Designing a minibinder for a putative restriction endonuclease domain

A histidine sits on a target loop just past a short, largely hydrophobic strand, offering a ring that can both stack and hydrogen bond. It belongs to a putative restriction endonuclease domain-containing protein from Micromonosporaceae, approached here with an 85-residue minibinder. Every structure and outcome below is computed, and none is measured.

Target sequence: MAQAAYAPEPAPQRGEPSFDVLRWHDEPWTAQLALELLPETNGPKVEVLSGSVIVTPHAGIDHQSVERELPYLLHRAARRAGLWVYPEINLVSGKDLFIPDIAVLRTSGGGRSAVDIRQAVLLGEIVSPGNRRKDVIDRPREYAVAGVPFFLRVDLRNRVPAMALYELIDGEYRPLAAAAAGSTFVMKQPFEFSVDPADLLDEEAPIEDDDESLVEGGDESPVEGPDGGN

Starting binder: SYAEFQDAFEYKDKAYLMFYDDDGSYYFFIIFDPKTKKKESAEVFVDKLDEDTYLLTIYKDGKEKKKKVKADDKNLVEEILKAIE

Folding the sequences together gives this model.
Amino acid sequence: MAQAAYAPEPAPQRGEPSFDVLRWHDEPWTAQLALELLPETNGPKVEVLSGSVIVTPHAGIDHQSVERELPYLLHRAARRAGLWVYPEINLVSGKDLFIPDIAVLRTSGGGRSAVDIRQAVLLGEIVSPGNRRKDVIDRPREYAVAGVPFFLRVDLRNRVPAMALYELIDGEYRPLAAAAAGSTFVMKQPFEFSVDPADLLDEEAPIEDDDESLVEGGDESPVEGPDGGN
Amino acid sequence: SYAEFQDAFEYKDKAYLMFYDDDGSYYFFIIFDPKTKKKESAEVFVDKLDEDTYLLTIYKDGKEKKKKVKADDKNLVEEILKAIE
């Protein structure tokens, strides 16, 4: 009676449920039920999509660093346009519950545990190298269905930050602006904002090949000295 | 990786909702204590070190704890529960 290696036993005890909460998993979850019954978390995201609770582990350091810096920079610019920026807030979309990395809202979210997704003008997601997620939640698609006017993607792969902004047009997100580290990302809508994506990480840019040798017409290698090699 | 709901059960007078990802590298628990009325959560990252040894990295109550456990596929969940209780 050997058990197959890929069929692990359930938890140590499977008796009759003695708590009403143990039966709630038998019904489809909703955003409202999750907000009432589940504890607040610090780091991991507890989301609801199509009746299922989906949990995302807390993010790695690079993701957290950008999530600290970028919403702060966005907020400074957004307030001039009467908009509010929050990291990792609960957004309700009908029965679904999303926790975007970045949310730009039409109104203040203060004092509330969740906000209706229709208040969002822009939602942003940070993709980091250590975050190899399965695509259980197709966030651009879900946000487009919810009618969110703008989607921002921040890509940290290869530790060269890049930003891409999309505008919702006829139910689809179309590219509107983009930049990689070393160039300025410029956003004109939903509000004026600019940043070099390199500034989102607290590290110097990688040392590149010395293009100065190429610029000098036959370009010298960085022979020495005040080092154009950095 | 995303963790999805897998099981709900009672363990040592508390109710647990267990979520884990499809390769078993991450578990998430929601824990209900009827005595204190407390709701809490715990994350557990699972790294297999060899055939019978795992490193558990536990985040609970704002604290990180690491623990090596001896387990196989049959009793890994029990060792995880012991480590987070």

That histidine is target His58. Each step mutates the baseline, the best binder so far, and is judged against it. Mutated residues are always the binder's.

Step 1. Problem: Tyr59, on the binder's fifth strand, rests against target His58, while loop residue Asp22 has no steady partner. What does Asp22Lys/Tyr59Glu do? Solution: The predicted effect is strongly negative. Lys22 finds no partner and Glu59 only grazes His58, although binder Leu17 gains target Trp29. Losing an aromatic face beside the histidine may be the cost.

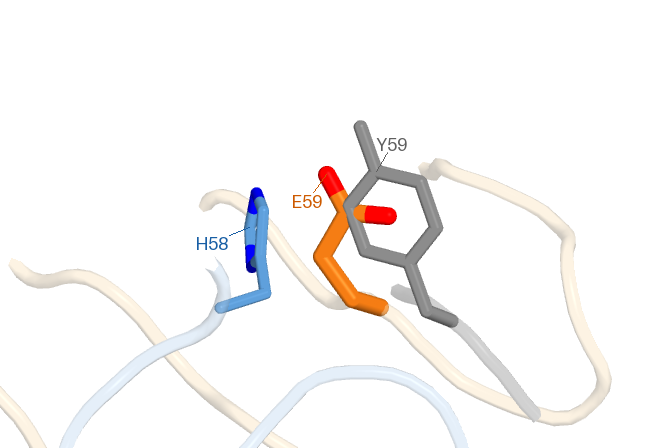
Tyr59Glu beside target His58, with the old side chain gray, the new one orange and target residues blue. Here and below, any dashes link polar atoms that lie close in one sampled model; only those that persist from model to model count as bonds in the text.

Step 2. Problem: Third-strand Ile30 covers target Leu38 and Pro39. On the fourth strand, Glu43 touches target Pro44 and hydrogen bonds to the backbone and side chain of His58, and Phe45 meets target Pro57 and His58. How does Ile30Lys/Glu43Asp/Phe45Tyr fare? Solution: It ranks far lower and cannot be placed reliably on the target. A charge in a hydrophobic patch and a shorter reach toward His58 are both plausible causes.

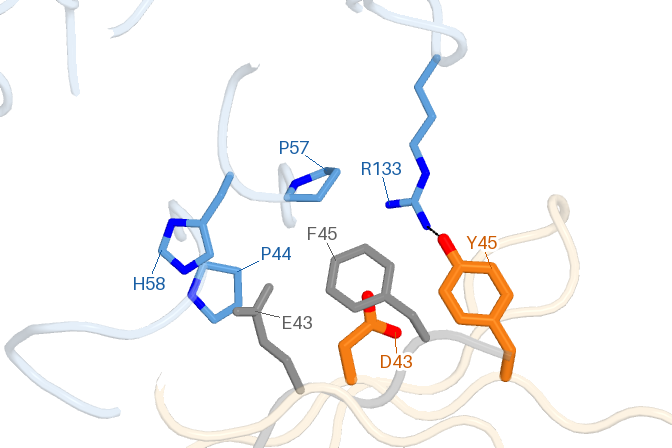
Glu43Asp and Phe45Tyr with target Pro44, Pro57, His58 and Arg133.

Step 3. Problem: Terminal Ser1 brushes target Val55, Pro57, Arg132 and Arg133, and first-strand Glu10 lies against target Phe19. What comes of Ser1Gln/Glu10Ala? Solution: The design ranks lower. The binder shifts, Gln1 has no lasting contact, and Ala10 still reaches Phe19. These small differences do not clearly explain the drop.

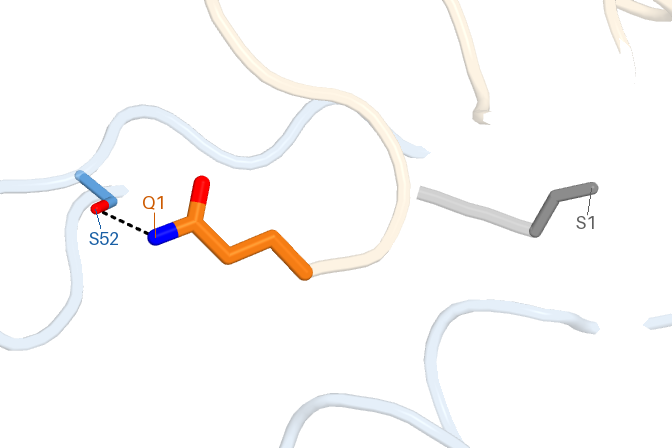
Ser1Gln near target Ser52, with the old binder overlaid on the new pose.

Step 4. Problem: Second-strand Tyr16 skims target Leu22. Fourth-strand Lys39 hydrogen bonds to the backbone of target Glu36 and Leu37 and leans on Leu37 and Pro39. What about Tyr16Met/Lys39Asp? Solution: The predicted effect is large and negative. Met16 grazes target Phe19, Asp39 has no partner, and in the shifted pose binder Glu43 loses its bond to the His58 backbone. Lysine can donate to carbonyls at the end of a target helix, whereas aspartate would probably be repelled.

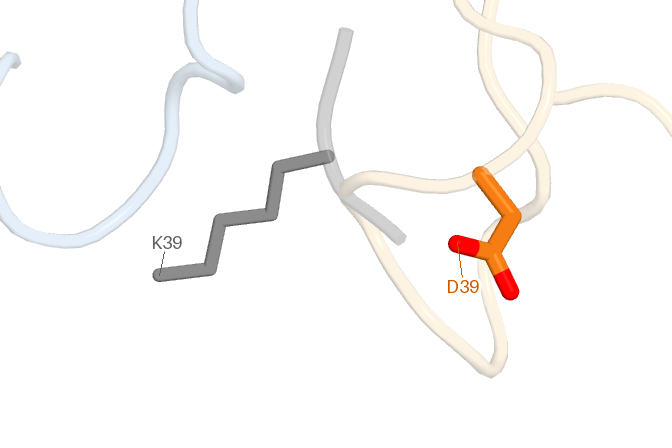
Lys39Asp, with the old binder overlaid on the new pose.

Step 5. Problem: First-strand Asp7 has no steady contact, and second-strand Ala15 nestles against target Phe19 and Leu22. Where does Asp7Glu/Ala15Ser rank? Solution: About level, so the baseline stays. Neither new residue engages the target. The binder moves, giving up contacts with target Phe19 and His25 while its Gln6 and Leu17 reach target Trp29, so gains may offset losses.

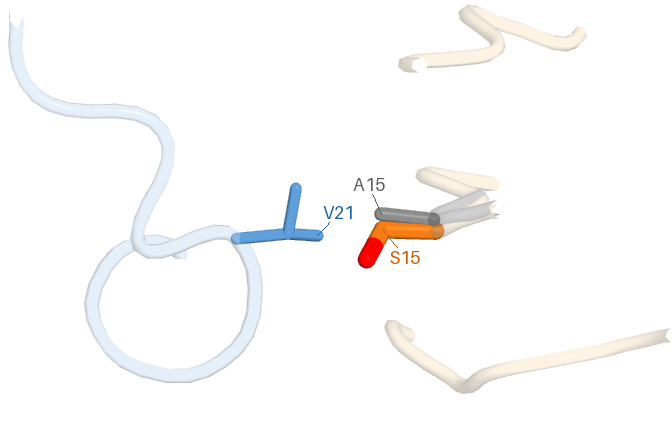
Ala15Ser near target Val21, with the old binder overlaid on the new pose.

Step 6. Problem: First-strand Ala3 forms a backbone-to-backbone hydrogen bond with target Val55, and Glu43 bonds to target His58. What follows from Ala3Ile/Glu43Met? Solution: The rank falls far lower, and no dependable pose emerges. Methionine cannot reproduce the carboxylate's hydrogen bonds, and a branched isoleucine might crowd the strand pairing. Either could be responsible.

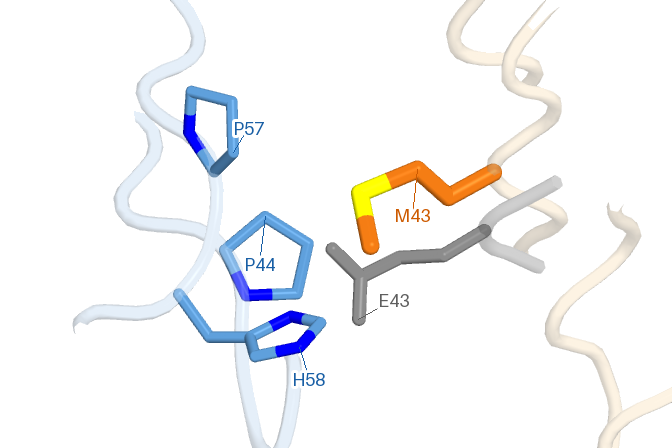
Glu43Met with target Pro44, Pro57 and His58.

Step 7. Problem: Ala3 pairs with target Val55, its strand neighbor Phe5 touches target His25, and Tyr59 meets target His58. What is the effect of Ala3Glu/Phe5Trp/Tyr59Ile? Solution: It is predicted to be negative. All three positions lose their partners as the binder shifts toward target Trp29. The new contacts there apparently cannot replace the strand pairing and histidine contacts.

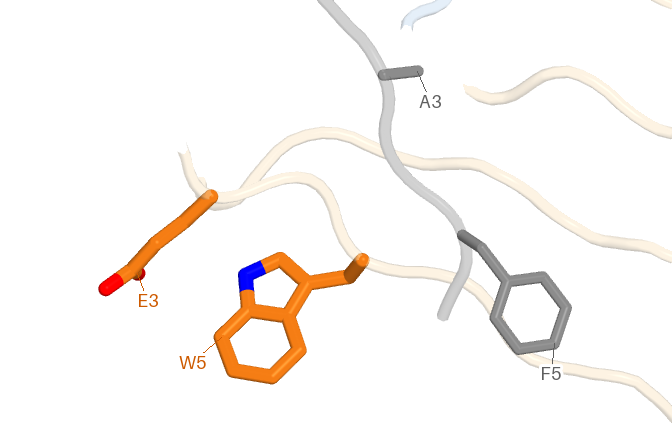
Ala3Glu and Phe5Trp, with the old binder overlaid on the new pose.

Step 8. Problem: Neither Asp7 nor Tyr11, both on the first strand, steadily touches the target. Does Asp7Glu/Tyr11Trp matter? Solution: It ranks higher and becomes the baseline, so both mutations carry forward. The new residues also lack steady contacts, leaving the gain unexplained by the interface. Glutamate suits strands better than aspartate does, so an effect on the binder's own fold is conceivable.

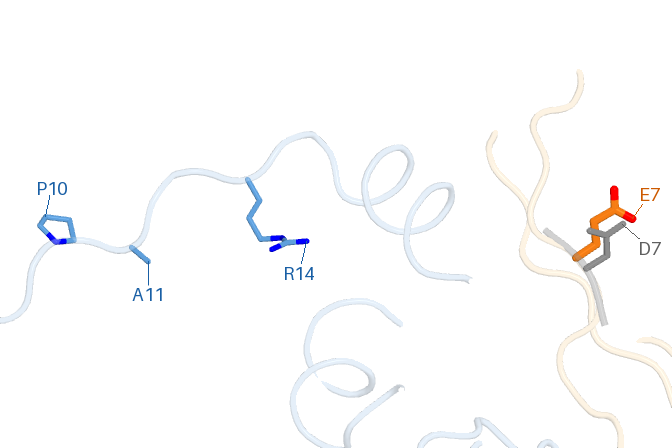
Asp7Glu with target Pro10, Ala11 and Arg14.

Step 9. Problem: First-strand Gln6 and fourth-strand Lys48 have no regular target partners. How does Gln6Tyr/Lys48Arg compare? Solution: The predicted effect is negative. Neither replacement gains a contact, while binder Tyr2 loses target Arg133 and binder Phe32 loses target Ser18. Any cause seems indirect.

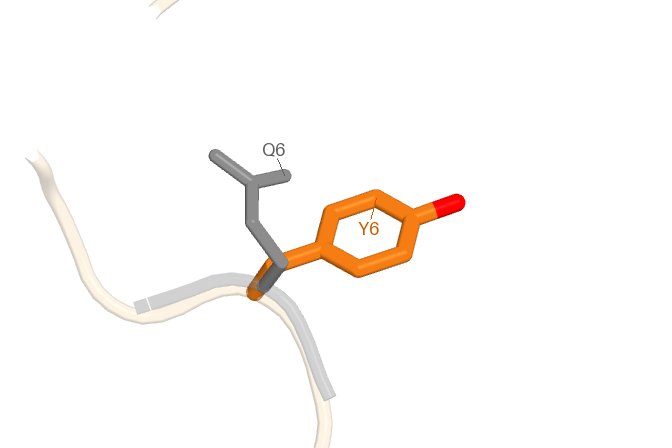
The binder's Gln6Tyr mutation in close-up.

Step 10. Problem: Gln6 is unengaged, and Lys39 bonds to the backbone of target Glu36 and Leu37. What happens with Gln6Tyr/Lys39Phe? Solution: This pair ranks lower. Tyr6 reaches target Trp29 and Phe39 meets target Pro17 and Pro39, but the binder shifts and sheds contacts with target Ile54, His25 and Leu22. Like aspartate, phenylalanine cannot donate lysine's hydrogen bonds, which may contribute.

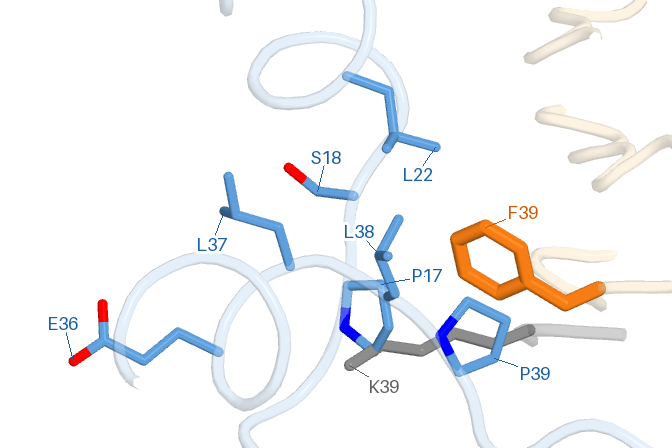
Lys39Phe among target Pro17, Ser18, Leu22 and Glu36 through Pro39.

Step 11. Problem: Phe5 touches target His25, and in this baseline Glu10 lies against target Leu22. What does Phe5Met/Glu10Lys bring? Solution: A negative predicted effect. Both positions disengage as the binder moves, though its Gln6 bonds to target His25 and Trp29 and its Asp47 forms a salt bridge with target Arg132. With losses and gains mixed, the contacts give no clear cause.

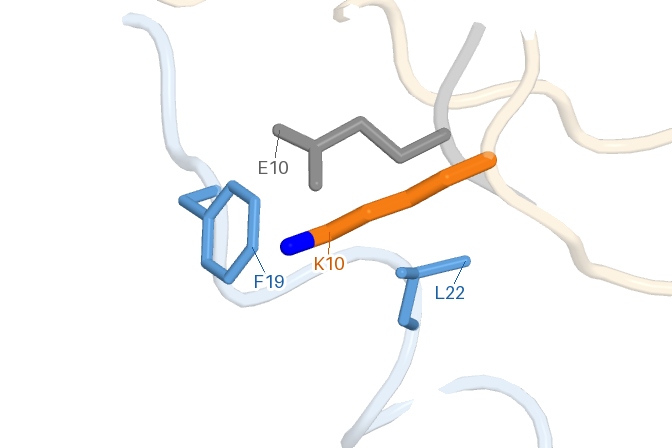
Glu10Lys with target Phe19 and Leu22.

Step 12. Problem: Third-strand Phe32 covers target Ser18 and Val21, and Glu43 holds target His58. How does Phe32Asp/Glu43Asp turn out? Solution: It ranks far lower. In a rearranged pose, Asp32 merely brushes target Phe19 and Asp43 has no steady partner. Aspartate is probably too short to reach His58 from position 43 and too polar to cover a valine from position 32.

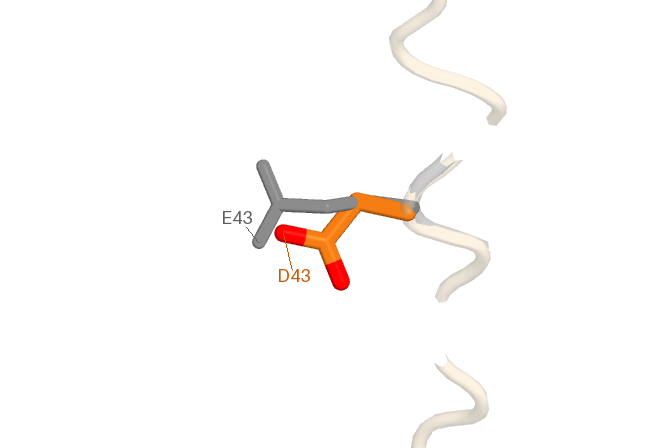
Glu43Asp, with the old binder overlaid on the new pose.

Step 13. Problem: Gln6 is free, Ala15 touches target Leu22, and Phe32 sits over target Ser18 and Val21. What results from Gln6Tyr/Ala15Lys/Phe32Met? Solution: The combination ranks lower. Tyr6 meets target Trp29, Lys15 forms a salt bridge with target Asp20, and both Lys15 and Met32 touch target Phe19. The binder shifts, however, and lost contacts with target Arg133, His25 and Leu22 may outweigh these additions.

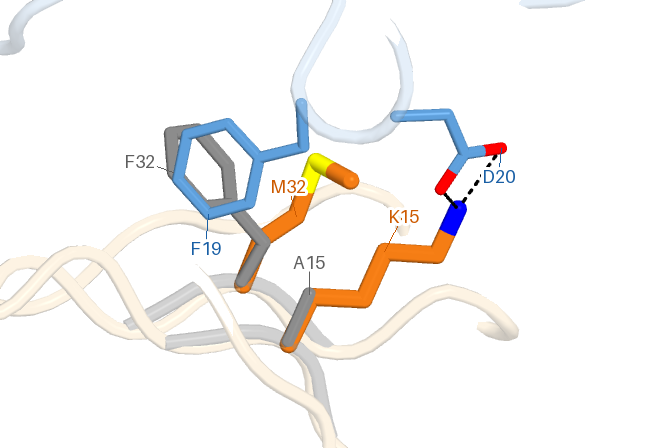
Ala15Lys and Phe32Met with target Phe19 and Asp20, the old binder overlaid on the new pose.

Step 14. Problem: Ala3 bonds to target Val55, neighboring Glu4 grazes target Val53, and Phe32 covers target Ser18 and Val21. Where does Ala3Pro/Glu4Val/Phe32Met land? Solution: The predicted effect is strongly negative. The pose changes, Val4 has no partner, and Met32 hardly reaches Val21. Pro3 touches Val55 without the backbone bond, probably because proline has no amide hydrogen to donate.

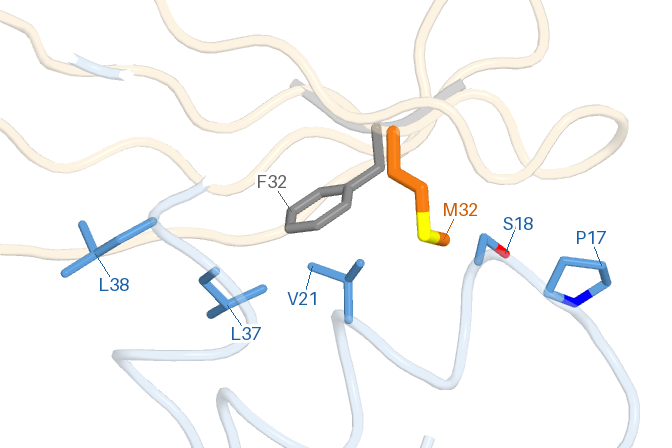
Phe32Met with target Pro17, Ser18, Val21, Leu37 and Leu38.

Step 15. Problem: Gln6 has no partner, Phe32 lies on target Ser18 and Val21, and Lys39 bonds to the target backbone at Glu36 and Leu37. What of Gln6Tyr/Phe32Met/Lys39Phe? Solution: Its rank is far lower. The binder shifts, with Tyr6 unengaged, Met32 on target Phe19 and Phe39 on target Pro17 and Pro39. The steeper fall than in step 10, which lacked only Phe32Met, suggests that methionine is a poor substitute here.

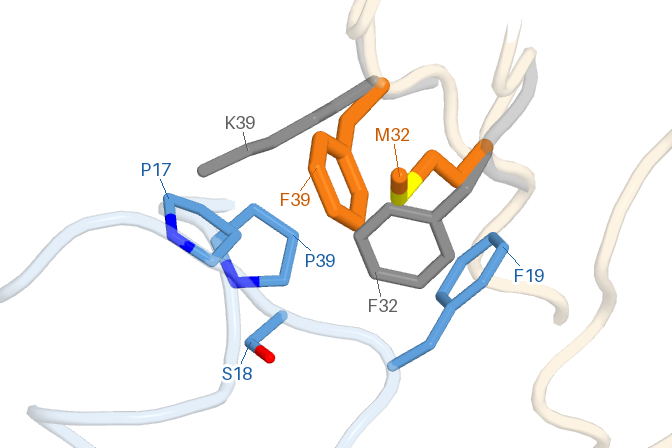
Lys39Phe and Phe32Met with target Pro17, Ser18, Phe19 and Pro39, the old binder overlaid on the new pose.

Step 16. Problem: Phe32 contacts target Ser18 and Val21, and Tyr59 contacts target His58. How is Phe32Asn/Tyr59Thr received? Solution: It ranks lower. As the binder moves, Asn32 keeps only a faint touch on its partners and Thr59 loses His58. Small polar side chains likely offer too little surface to replace these rings.

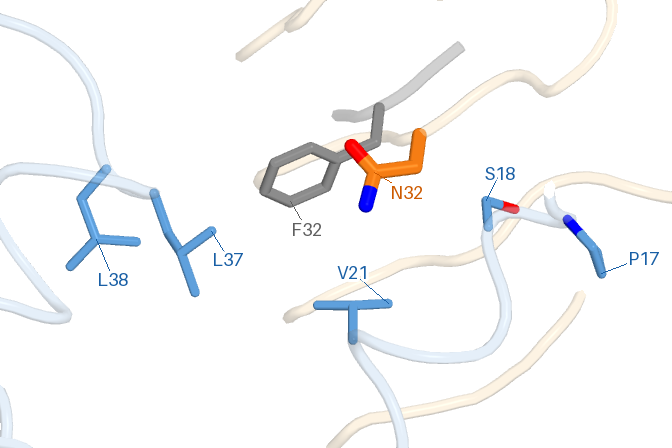
Phe32Asn with target Pro17, Ser18, Val21, Leu37 and Leu38.

Step 17. Problem: Glu4 grazes target Val53, Ala15 touches target Leu22, and fourth-strand Ser41 skims target Pro39 and Thr41. What does Glu4Val/Ala15Lys/Ser41Trp do? Solution: The predicted effect is positive, and this becomes the baseline. Val4 meets target Ile54 and Val136, while Lys15 keeps Leu22 and forms a salt bridge with target Asp20. Trp41 spreads over target Pro39, Thr41, Asn42 and Pro44 and hydrogen bonds to the Glu40 backbone. Binder Gln6 gains a bond to target Trp29, though Phe5 loses target His25 and Lys39 loses its nonpolar contacts. Filling space along the target loop plausibly helps, but no mutation is tested alone, and the first two also appear in lower-ranked designs.

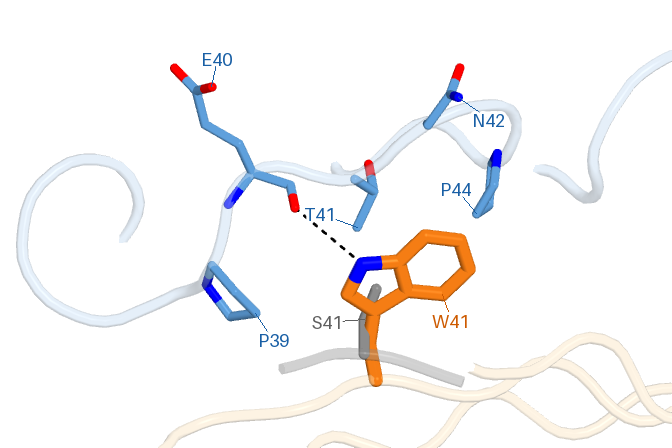
Ser41Trp with target Pro39, Glu40, Thr41, Asn42 and Pro44.

The best design overall carries Glu4Val/Asp7Glu/Tyr11Trp/Ala15Lys/Ser41Trp. It ranks far higher than the start, with a confidently predicted interface.

Final binder: SYAVFQEAFEWKDKKYLMFYDDDGSYYFFIIFDPKTKKKEWAEVFVDKLDEDTYLLTIYKDGKEKKKKVKADDKNLVEEILKAIE

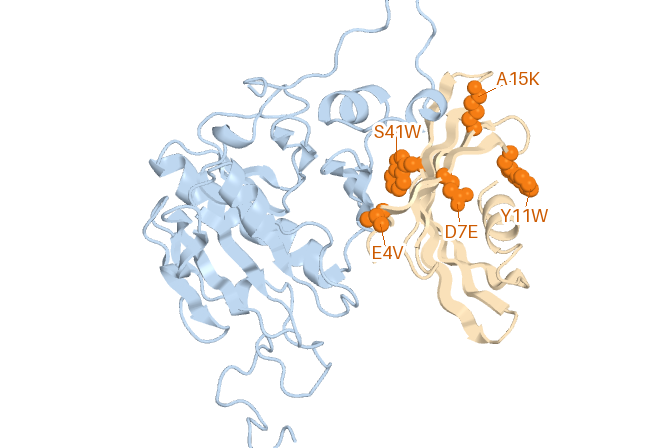
The final complex, with the target pale blue, the binder pale orange and side chains that differ from the start as orange spheres.

What does this target want? Since mutations always come in groups, each preference is an inference. The predictions favor binder Glu43 hydrogen bonding to target His58, flanked by aromatic Phe45 and Tyr59, and a small Ala3 pairing with the target Val55 backbone. Between these anchors, binder Phe19, Tyr26, Phe28 and Ile30 form a hydrophobic face over target Val53, Val55, Pro57, Val46 and Leu38, though only Ile30 is ever varied. Binder Tyr2, also untested, meets target Asp135 and Val136.

Around that core, the predictions favor a donor such as Lys39 for the target Leu37 backbone and an aromatic ring at binder position 32. Together, they also favor a broad Trp41 on the target's Pro39 to Pro44 loop, a hydrophobic Val4 by target Ile54, and a positive Lys15 opposite target Asp20. They disfavor shortening Glu43 or removing its carboxylate, bulk or proline at position 3, replacing Phe32, Lys39 or Tyr59 with the residues tried, and tyrosine at position 6, where glutamine ends up bonding to target His25 and Trp29.